Student: Only one residue at this site is aromatic, a phenylalanine on a helix. What protein does it belong to?

Tutor: The target is isoleucine--tRNA ligase from a Lachnospiraceae bacterium, possibly just one domain of it. The binder is an antibody Fv. Every structure and outcome here is computed, with nothing measured at the bench.

Student: Then here are the sequences, numbered sequentially along each chain.

Target: MSREDLLIESAQMEGYVSENDNGITVVLDTNLSEELLEEGFVREIISKVQTMRKEAGFEVMDKIEITYEGTEKAETVFAANAGTIGDETLALSVKKTAPAGYVKEWKINGENVTLGVERV

Starting antibody: VH: EVQLVESGPALVKPTQTLTLTCSFSGFSLSKSGTWVSWIRQPPGKALEWLALIQPGSLFDYITYSSSLKTRLTISKDTSKSQVVLTMTNMDPVDTATYYCAREEYGFLQGYFYFPLWGRGTLVTVSS VL: QPVLTQPPSASGTPGQRVTISCSGSSSNIGRYGVSWYQQVPGTAPKLLIYGNTNRPSGVPDRFSGSKSATSASLAISGLQSEDEADYYCAAWDSSLNSPTVFGGGTKLTVL

Here is the predicted structure of the unmutated complex.
Amino acid sequence: MSREDLLIESAQMEGYVSENDNGITVVLDTNLSEELLEEGFVREIISKVQTMRKEAGFEVMDKIEITYEGTEKAETVFAANAGTIGDETLALSVKKTAPAGYVKEWKINGENVTLGVERV
Amino acid sequence: EVQLVESGPALVKPTQTLTLTCSFSGFSLSKSGTWVSWIRQPPGKALEWLALIQPGSLFDYITYSSSLKTRLTISKDTSKSQVVLTMTNMDPVDTATYYCAREEYGFLQGYFYFPLWGRGTLVTVSS
Amino acid sequence: QPVLTQPPSASGTPGQRVTISCSGSSSNIGRYGVSWYQQVPGTAPKLLIYGNTNRPSGVPDRFSGSKSATSASLAISGLQSEDEADYYCAAWDSSLNSPTVFGGGTKLTVL
Repeated sequence: MSREDLLIESAQMEGYVSENDNGITVVLDTNLSEELLEEGFVREIISKVQTMRKEAGFEVMDKIEITYEGTEKAETVFAANAGTIGDETLALSVKKTAPAGYVKEWKINGENVTLGVERV
Repeated sequence: EVQLVESGPALVKPTQTLTLTCSFSGFSLSKSGTWVSWIRQPPGKALEWLALIQPGSLFDYITYSSSLKTRLTISKDTSKSQVVLTMTNMDPVDTATYYCAREEYGFLQGYFYFPLWGRGTLVTVSS
Repeated sequence: QPVLTQPPSASGTPGQRVTISCSGSSSNIGRYGVSWYQQVPGTAPKLLIYGNTNRPSGVPDRFSGSKSATSASLAISGLQSEDEADYYCAAWDSSLNSPTVFGGGTKLTVL
């Protein structure tokens, strides 16, 4: 197989982005990029909740309840990822309601979010 | 093949508890933003959302319709790829077709929708 | 009363354009994306539109969605007899702590 046989004509499909360099076309799946961006947002949420557990003086194995308010984007990320957020932070609930307990405002992935953590 | 199938009794007497099972195949609940909802439709009437479950590894994250929350319980059986809904104290007004549906989330624009529905199961509540 | 308000009926003749409205509030349509469902009598609902304007694969481009402020619209151009069905809008609602609310439905008759 020659180098020319690896040349792939540049193509764009819905959900894909291509790049051509030295006669090699790389097709990237933008749906995978969307998943990675979502995972990054969720990782930041988990990190902030873990920081708040430490600041509030909770023990490593304490169960908590998470309450949140924020921009529409942030609220949908919390709702869609409540299971992951809860599992990673030992939360028995992740609810969109007035933040309660130890309360802090954050900017997460460009979004304003107010979080509350309360030990159960 | 991706599908959901509802099963349960066709007839329930008033005051009894209804148990419905949603059996699904061809997709994974481990994908971010995917969960199962129950929706019902009384004959000739509008769709009404009842409950959802987002399965977790240690904890399931669950939401109920606020008007019905005291009567509803949703759970999962991961080993069987099933979601179960129970509804207590059934009444003739609860006669409806009950659907389970896969709910999805679009991260970039922040939207929720139901791309996949079961065919529904009619439950009649009558003495 | 449903949280999202739709006209109970609509009608048109083959080839015409019909618009079905969905009125909500700042806690739902004004904040979150809208989806639309077609239900042929005796069948399960089928997704037509999600995220206000997106069509899933297999839905003809004569179906289109739009949103302005707290209202949404489904437009059906080139109306066909098989479009006779019930149509529902849906959105998430932050005030009810309920992930999804449905409109009351619109029965479309093709004359």

How do they meet?

Tutor: That phenylalanine, Phe41, joins Leu37 and Val77 in a hydrophobic patch that receives heavy Phe107. Heavy Tyr105, heavy Phe112 and light Trp92 lie against the target helix around Thr76, while heavy CDR-H2 reaches Asp87 and Leu92. We compare each mutant with the template, the best design so far.

Student: What does light S57T do?

Tutor: It ranks about level, so the template stays. Neither serine nor threonine at this CDR-L2 position holds a steady target contact. Heavy Phe107 stops packing on the target's Lys73, at no apparent cost.

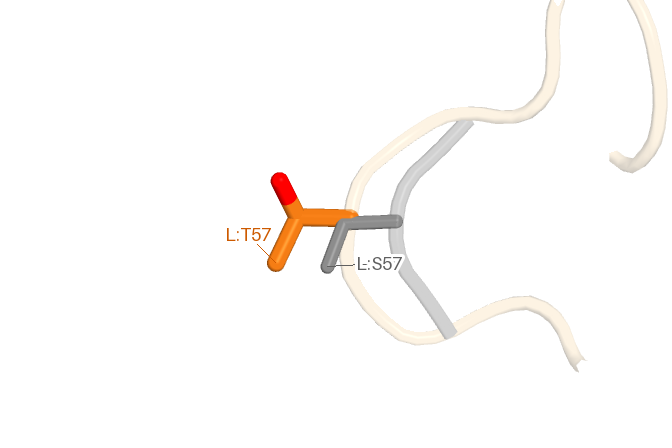
Light S57T has no target residue near enough to draw; close-ups show old side chains in gray, new ones in orange and target residues in blue. Dashes in these pictures mark polar contacts in a single prediction; the discussion ignores those that don't recur across predictions.

Student: And heavy S57T + heavy F107L?

Tutor: That mutant ranks far lower and is dropped. In the template, heavy Ser57 hydrogen-bonds to the target's Asp87, and heavy Phe107 fills the hydrophobic patch while its backbone bonds to Glu34 and Lys73. The mutant has no reliable pose. Leucine may fill the patch poorly, but the two edits cannot be separated.

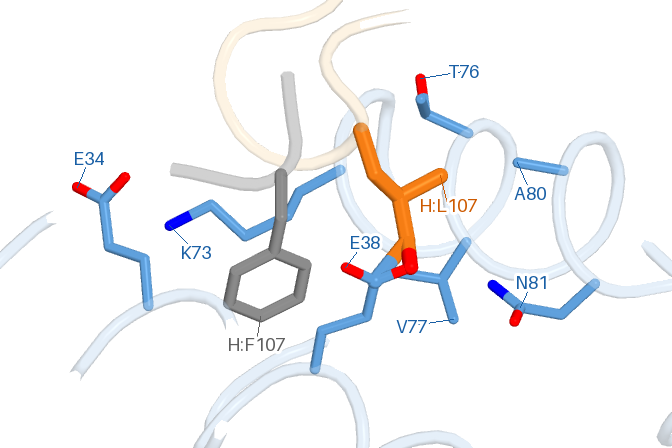
Heavy F107L is shown with target residues including Glu34, Glu38, Lys73 and Val77.

Student: How about light W92L?

Tutor: It underperforms badly in silico. Light Trp92, in CDR-L3, rests on the target's Thr76 and Ala79, whereas the leucine mutant cannot be placed with confidence. A broad ring probably covers these small residues better than a branched chain can.

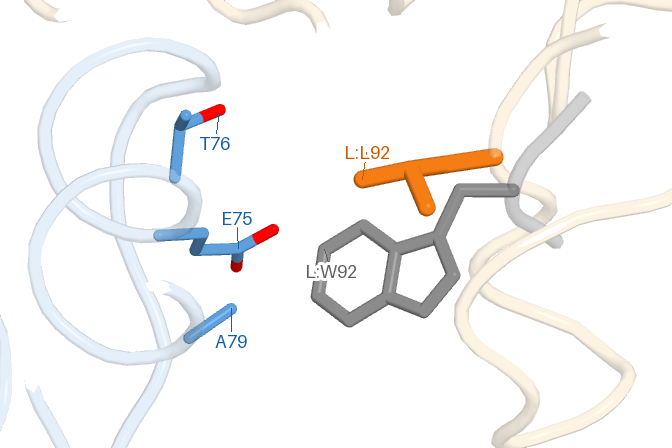
Light W92L is shown with the target's Glu75, Thr76 and Ala79.

Student: What happens with heavy W35K?

Tutor: It ranks far higher and becomes the template. Heavy Trp35, in CDR-H1, packs on the target's Ala80, which lysine only grazes. Meanwhile heavy Gln54 gains packing on Ala82, and heavy Tyr61 on Ser93. Removing the bulky ring may let CDR-H2 settle closer.

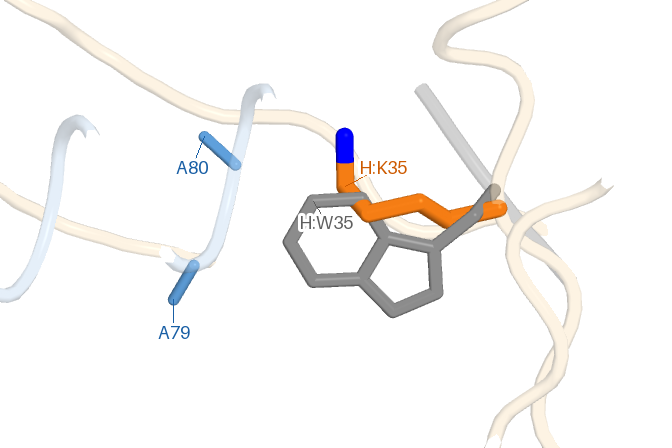
Heavy W35K is shown with the target's Ala79 and Ala80.

Student: What of heavy F112L + light S94G?

Tutor: The pair ranks much lower, and neither edit is kept. Heavy Phe112, in CDR-H3, covers the target's Thr76 and Ala80, but leucine reaches only Ala80. Light position 94 brushes Lys96 either way, and light Trp92 gains contact with Glu75. Lost cover over Thr76 is a plausible cause, though glycine might also loosen CDR-L3.

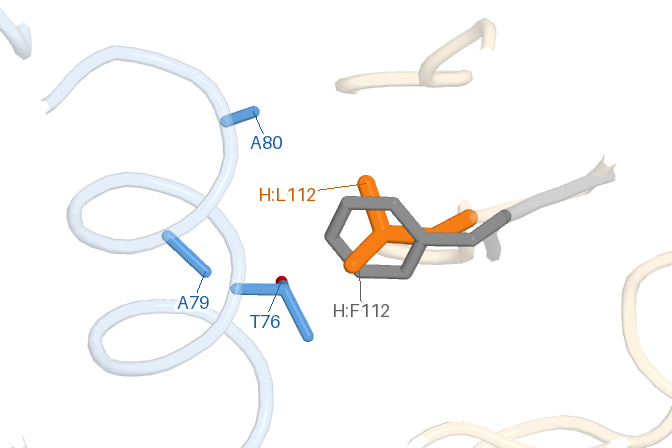
Heavy F112L is shown with the target's Thr76, Ala79 and Ala80.

Student: Light R31V removes a charge. How does it fare?

Tutor: It outperforms the template in silico and replaces it. Light Arg31, in CDR-L1, packs on the target's Glu72 and forms a salt bridge with Glu75. Valine keeps only the packing, and heavy Tyr61 loses contact with Gly86. These losses don't explain the gain, but they suggest the salt bridge is dispensable.

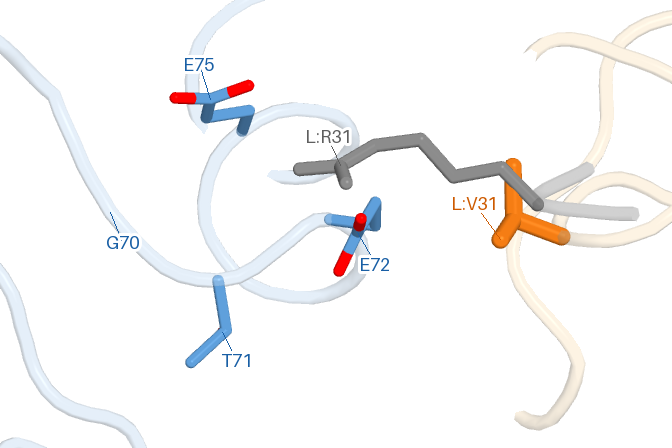
Light R31V is shown with target residues including Glu72 and Glu75.

Student: What about adding a hydroxyl with heavy F112Y?

Tutor: The mutant falls far below the template. Tyrosine keeps phenylalanine's packing on the target's Thr76 and Ala80 and adds hydrogen bonds to their backbone, so the contacts alone don't account for it. Perhaps the hydroxyl crowds the helix, or burying it costs more than the bonds repay.

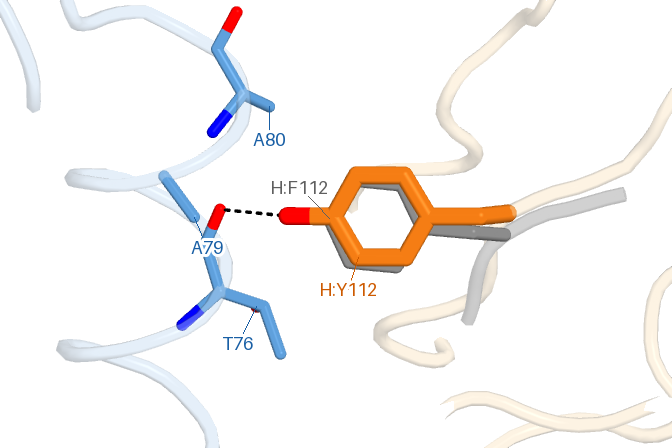
Heavy F112Y is shown with the target's Thr76, Ala79 and Ala80.

Student: And heavy F107N?

Tutor: It ranks far lower. The CDR-H3 phenylalanine packs against the target's Leu37, Phe41 and Val77, as well as Glu34, Glu38 and Lys73. With asparagine, no dependable pose emerges. A small polar amide presumably leaves that hydrophobic surface uncovered.

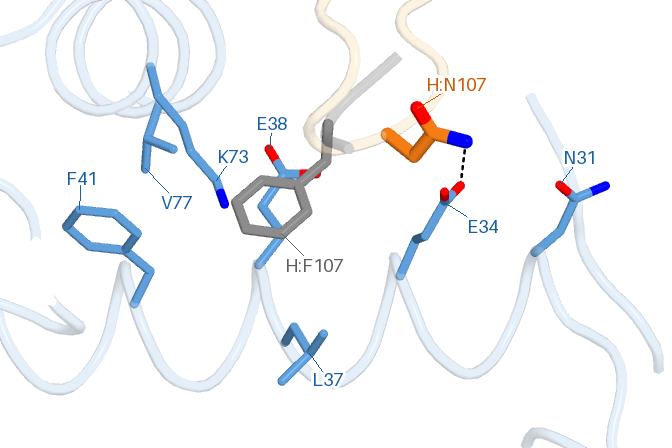
Heavy F107N is shown with target residues including Leu37, Phe41 and Val77.

Student: Where does heavy S32F + heavy G110A land?

Tutor: It ranks far beneath the template, so both edits are discarded. Heavy position 32, in CDR-H1, trades a hydrogen bond to the target's Asp87 for packing on Thr84. Heavy position 110 skims Thr76 before and after. Heavy Lys35 gains contacts with Ala80 and heavy Leu58 with Asp87, but heavy Gln54 loses its hold on Ala82 and Gly83. The new ring may disturb this polar network, though alanine could contribute.

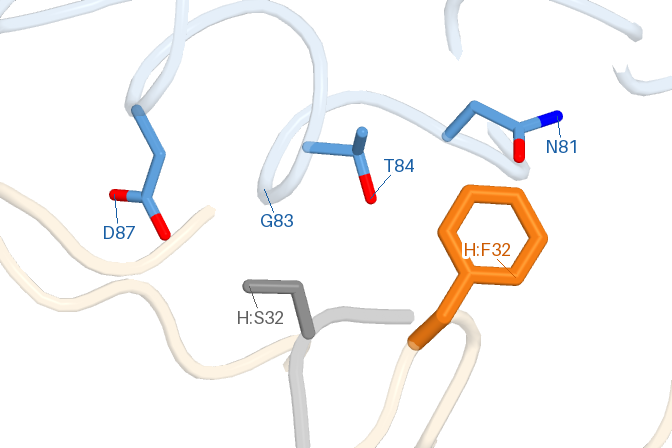
Heavy S32F is shown with the target's Asn81, Gly83, Thr84 and Asp87.

Student: What does heavy F107D give?

Tutor: It underperforms by a wide margin in silico. The ring that fills the patch is gone, and the pose becomes uncertain. Aspartate would put a negative charge against hydrophobic residues and near the target's Glu34 and Glu38, probably a double mismatch.

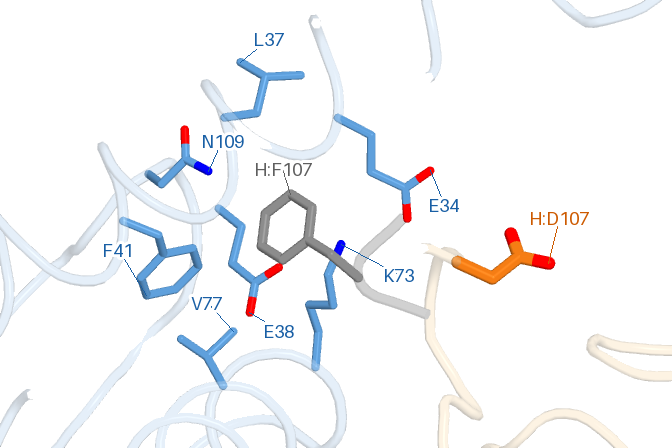
Heavy F107D, laid onto the earlier design's pose, is shown with target residues including Glu34, Glu38 and Phe41.

Student: How does heavy S57Y + heavy G110N compare?

Tutor: It ranks higher, and both edits enter the template. Heavy Tyr57 keeps the backbone bond to the target's Asp87 and replaces serine's side-chain bond with packing. Where glycine hardly reaches Thr76, heavy Asn110 hydrogen-bonds to it and packs on it and Lys73.

Elsewhere, heavy Lys35 bonds to the backbone of Ala80, and heavy Tyr61 regains Gly86. Heavy Tyr105 and light Tyr32 give up a bond and packing, respectively, at Thr76, and heavy Leu108 loses its bond to Lys73. Asparagine seems to take over at that helix, but neither edit can claim the gain alone.

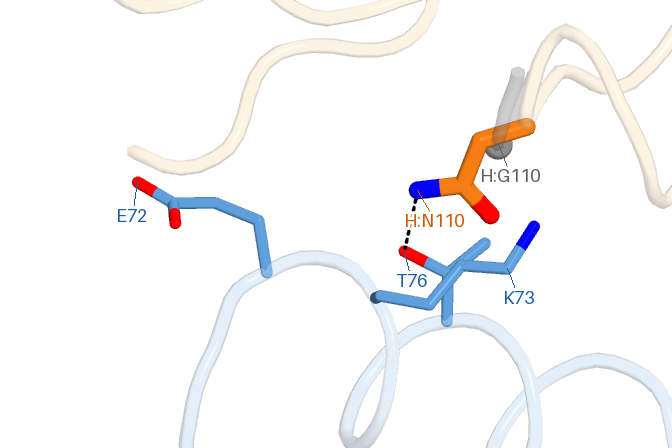
Heavy G110N is shown with the target's Glu72, Lys73 and Thr76.

Student: And light Y32P?

Tutor: That ranks much lower. Light Tyr32 now leans on the target's Glu72, which proline scarcely reaches. Heavy Tyr57 also loses its packing on Asp87, although heavy Gln54 gains packing on Gly83 and heavy Tyr105 recovers its Thr76 bond. Proline may both remove useful cover and bend CDR-L1.

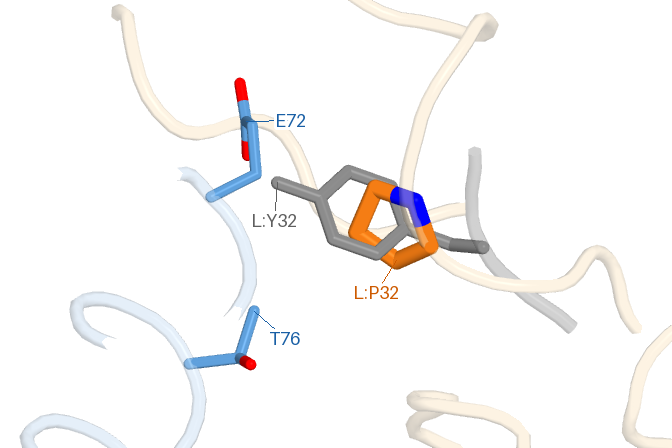
Light Y32P is shown with the target's Glu72 and Thr76.

Student: What about a larger ring, heavy F107W?

Tutor: It underperforms heavily in silico. Tryptophan touches the same target residues as phenylalanine and keeps the backbone bonds to Glu34 and Lys73, so the contacts offer no explanation. Taken with the other substitutions here, it suggests the patch selects for shape as well as hydrophobicity.

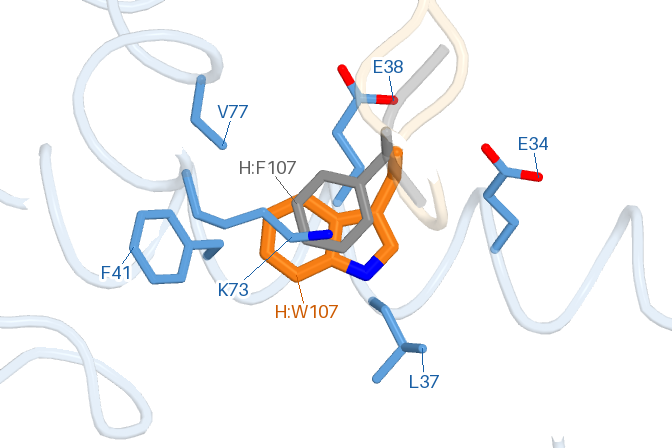
Heavy F107W is shown with target residues including Leu37, Phe41 and Val77.

Student: What comes of heavy K35W + heavy Y105S?

Tutor: The template stays, as this mutant ranks far lower. It gives up heavy Lys35, which bonds to the target's Ala80, and heavy Tyr105, which spans Glu38, Thr76, Val77 and Ala80. No trustworthy pose remains. Tryptophan at heavy 35 already ranks below lysine but allows a pose in the starting design, so losing the tyrosine ring probably adds to the damage.

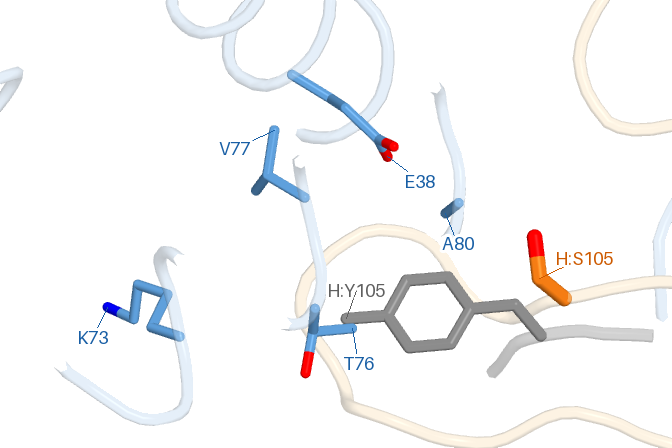
Heavy Y105S is shown with target residues including Glu38, Thr76, Val77 and Ala80.

Student: And heavy Y57K + heavy L58S?

Tutor: The ranking is essentially unchanged, and so is the template. Like tyrosine, heavy Lys57 packs on the target's Asp87 and bonds to it through the backbone, with no salt bridge appearing. Heavy Leu58 only brushes Lys63, Asp87 and Leu90, and serine just Asp87. The backbone bond may matter more here than either side chain.

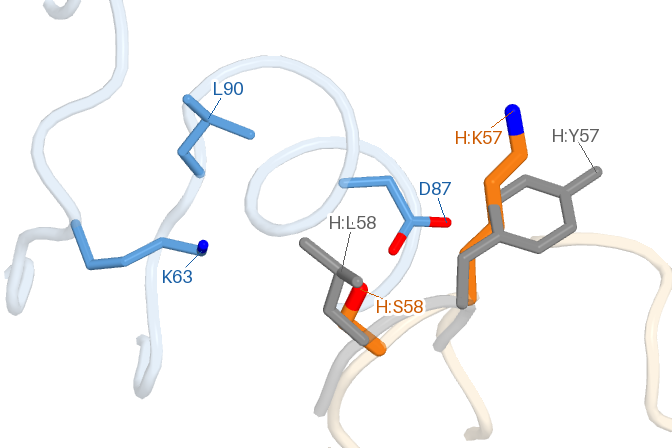
Heavy Y57K + heavy L58S is shown with the target's Lys63, Asp87 and Leu90.

Student: Which design comes out best overall?

Tutor: The one carrying heavy W35K + heavy S57Y + heavy G110N + light R31V. It ranks far higher than the start, and its interface is predicted with confidence.

Final antibody: VH: EVQLVESGPALVKPTQTLTLTCSFSGFSLSKSGTKVSWIRQPPGKALEWLALIQPGYLFDYITYSSSLKTRLTISKDTSKSQVVLTMTNMDPVDTATYYCAREEYGFLQNYFYFPLWGRGTLVTVSS VL: QPVLTQPPSASGTPGQRVTISCSGSSSNIGVYGVSWYQQVPGTAPKLLIYGNTNRPSGVPDRFSGSKSATSASLAISGLQSEDEADYYCAAWDSSLNSPTVFGGGTKLTVL

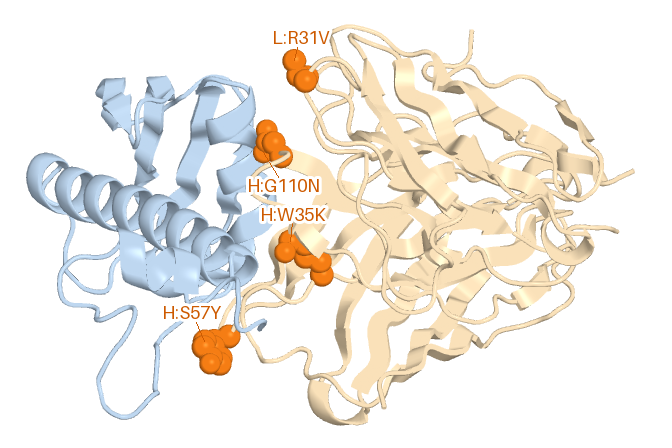
The whole final complex is shown with the target in pale blue, the binder in pale orange and side chains that differ from the start as orange spheres.

Student: So what does this target want from a binder?

Tutor: The predictions favor phenylalanine at heavy 107, against the target's Leu37, Phe41 and Val77. Along the helix from Glu72 to Ala80, they favor aromatic cover from light Tyr32 and Trp92, heavy Phe112 and probably heavy Tyr105. Beside Ala80, slender lysine is preferred to tryptophan at heavy 35, and valine is preferred to arginine at light 31.

The best model also has heavy Asn110 bonding to Thr76, heavy Gln54 to the target backbone, and heavy Ser32 and the backbone of heavy 57 to Asp87. Heavy Phe59 and Tyr61 cover the region around Leu92, though neither is varied.

The predictions argue against smaller, polar or bulkier residues at heavy 107, a hydroxyl at heavy 112, leucine at light 92 and proline at light 32. Extra hydrogen bonds or salt bridges do not by themselves promise stronger predicted binding.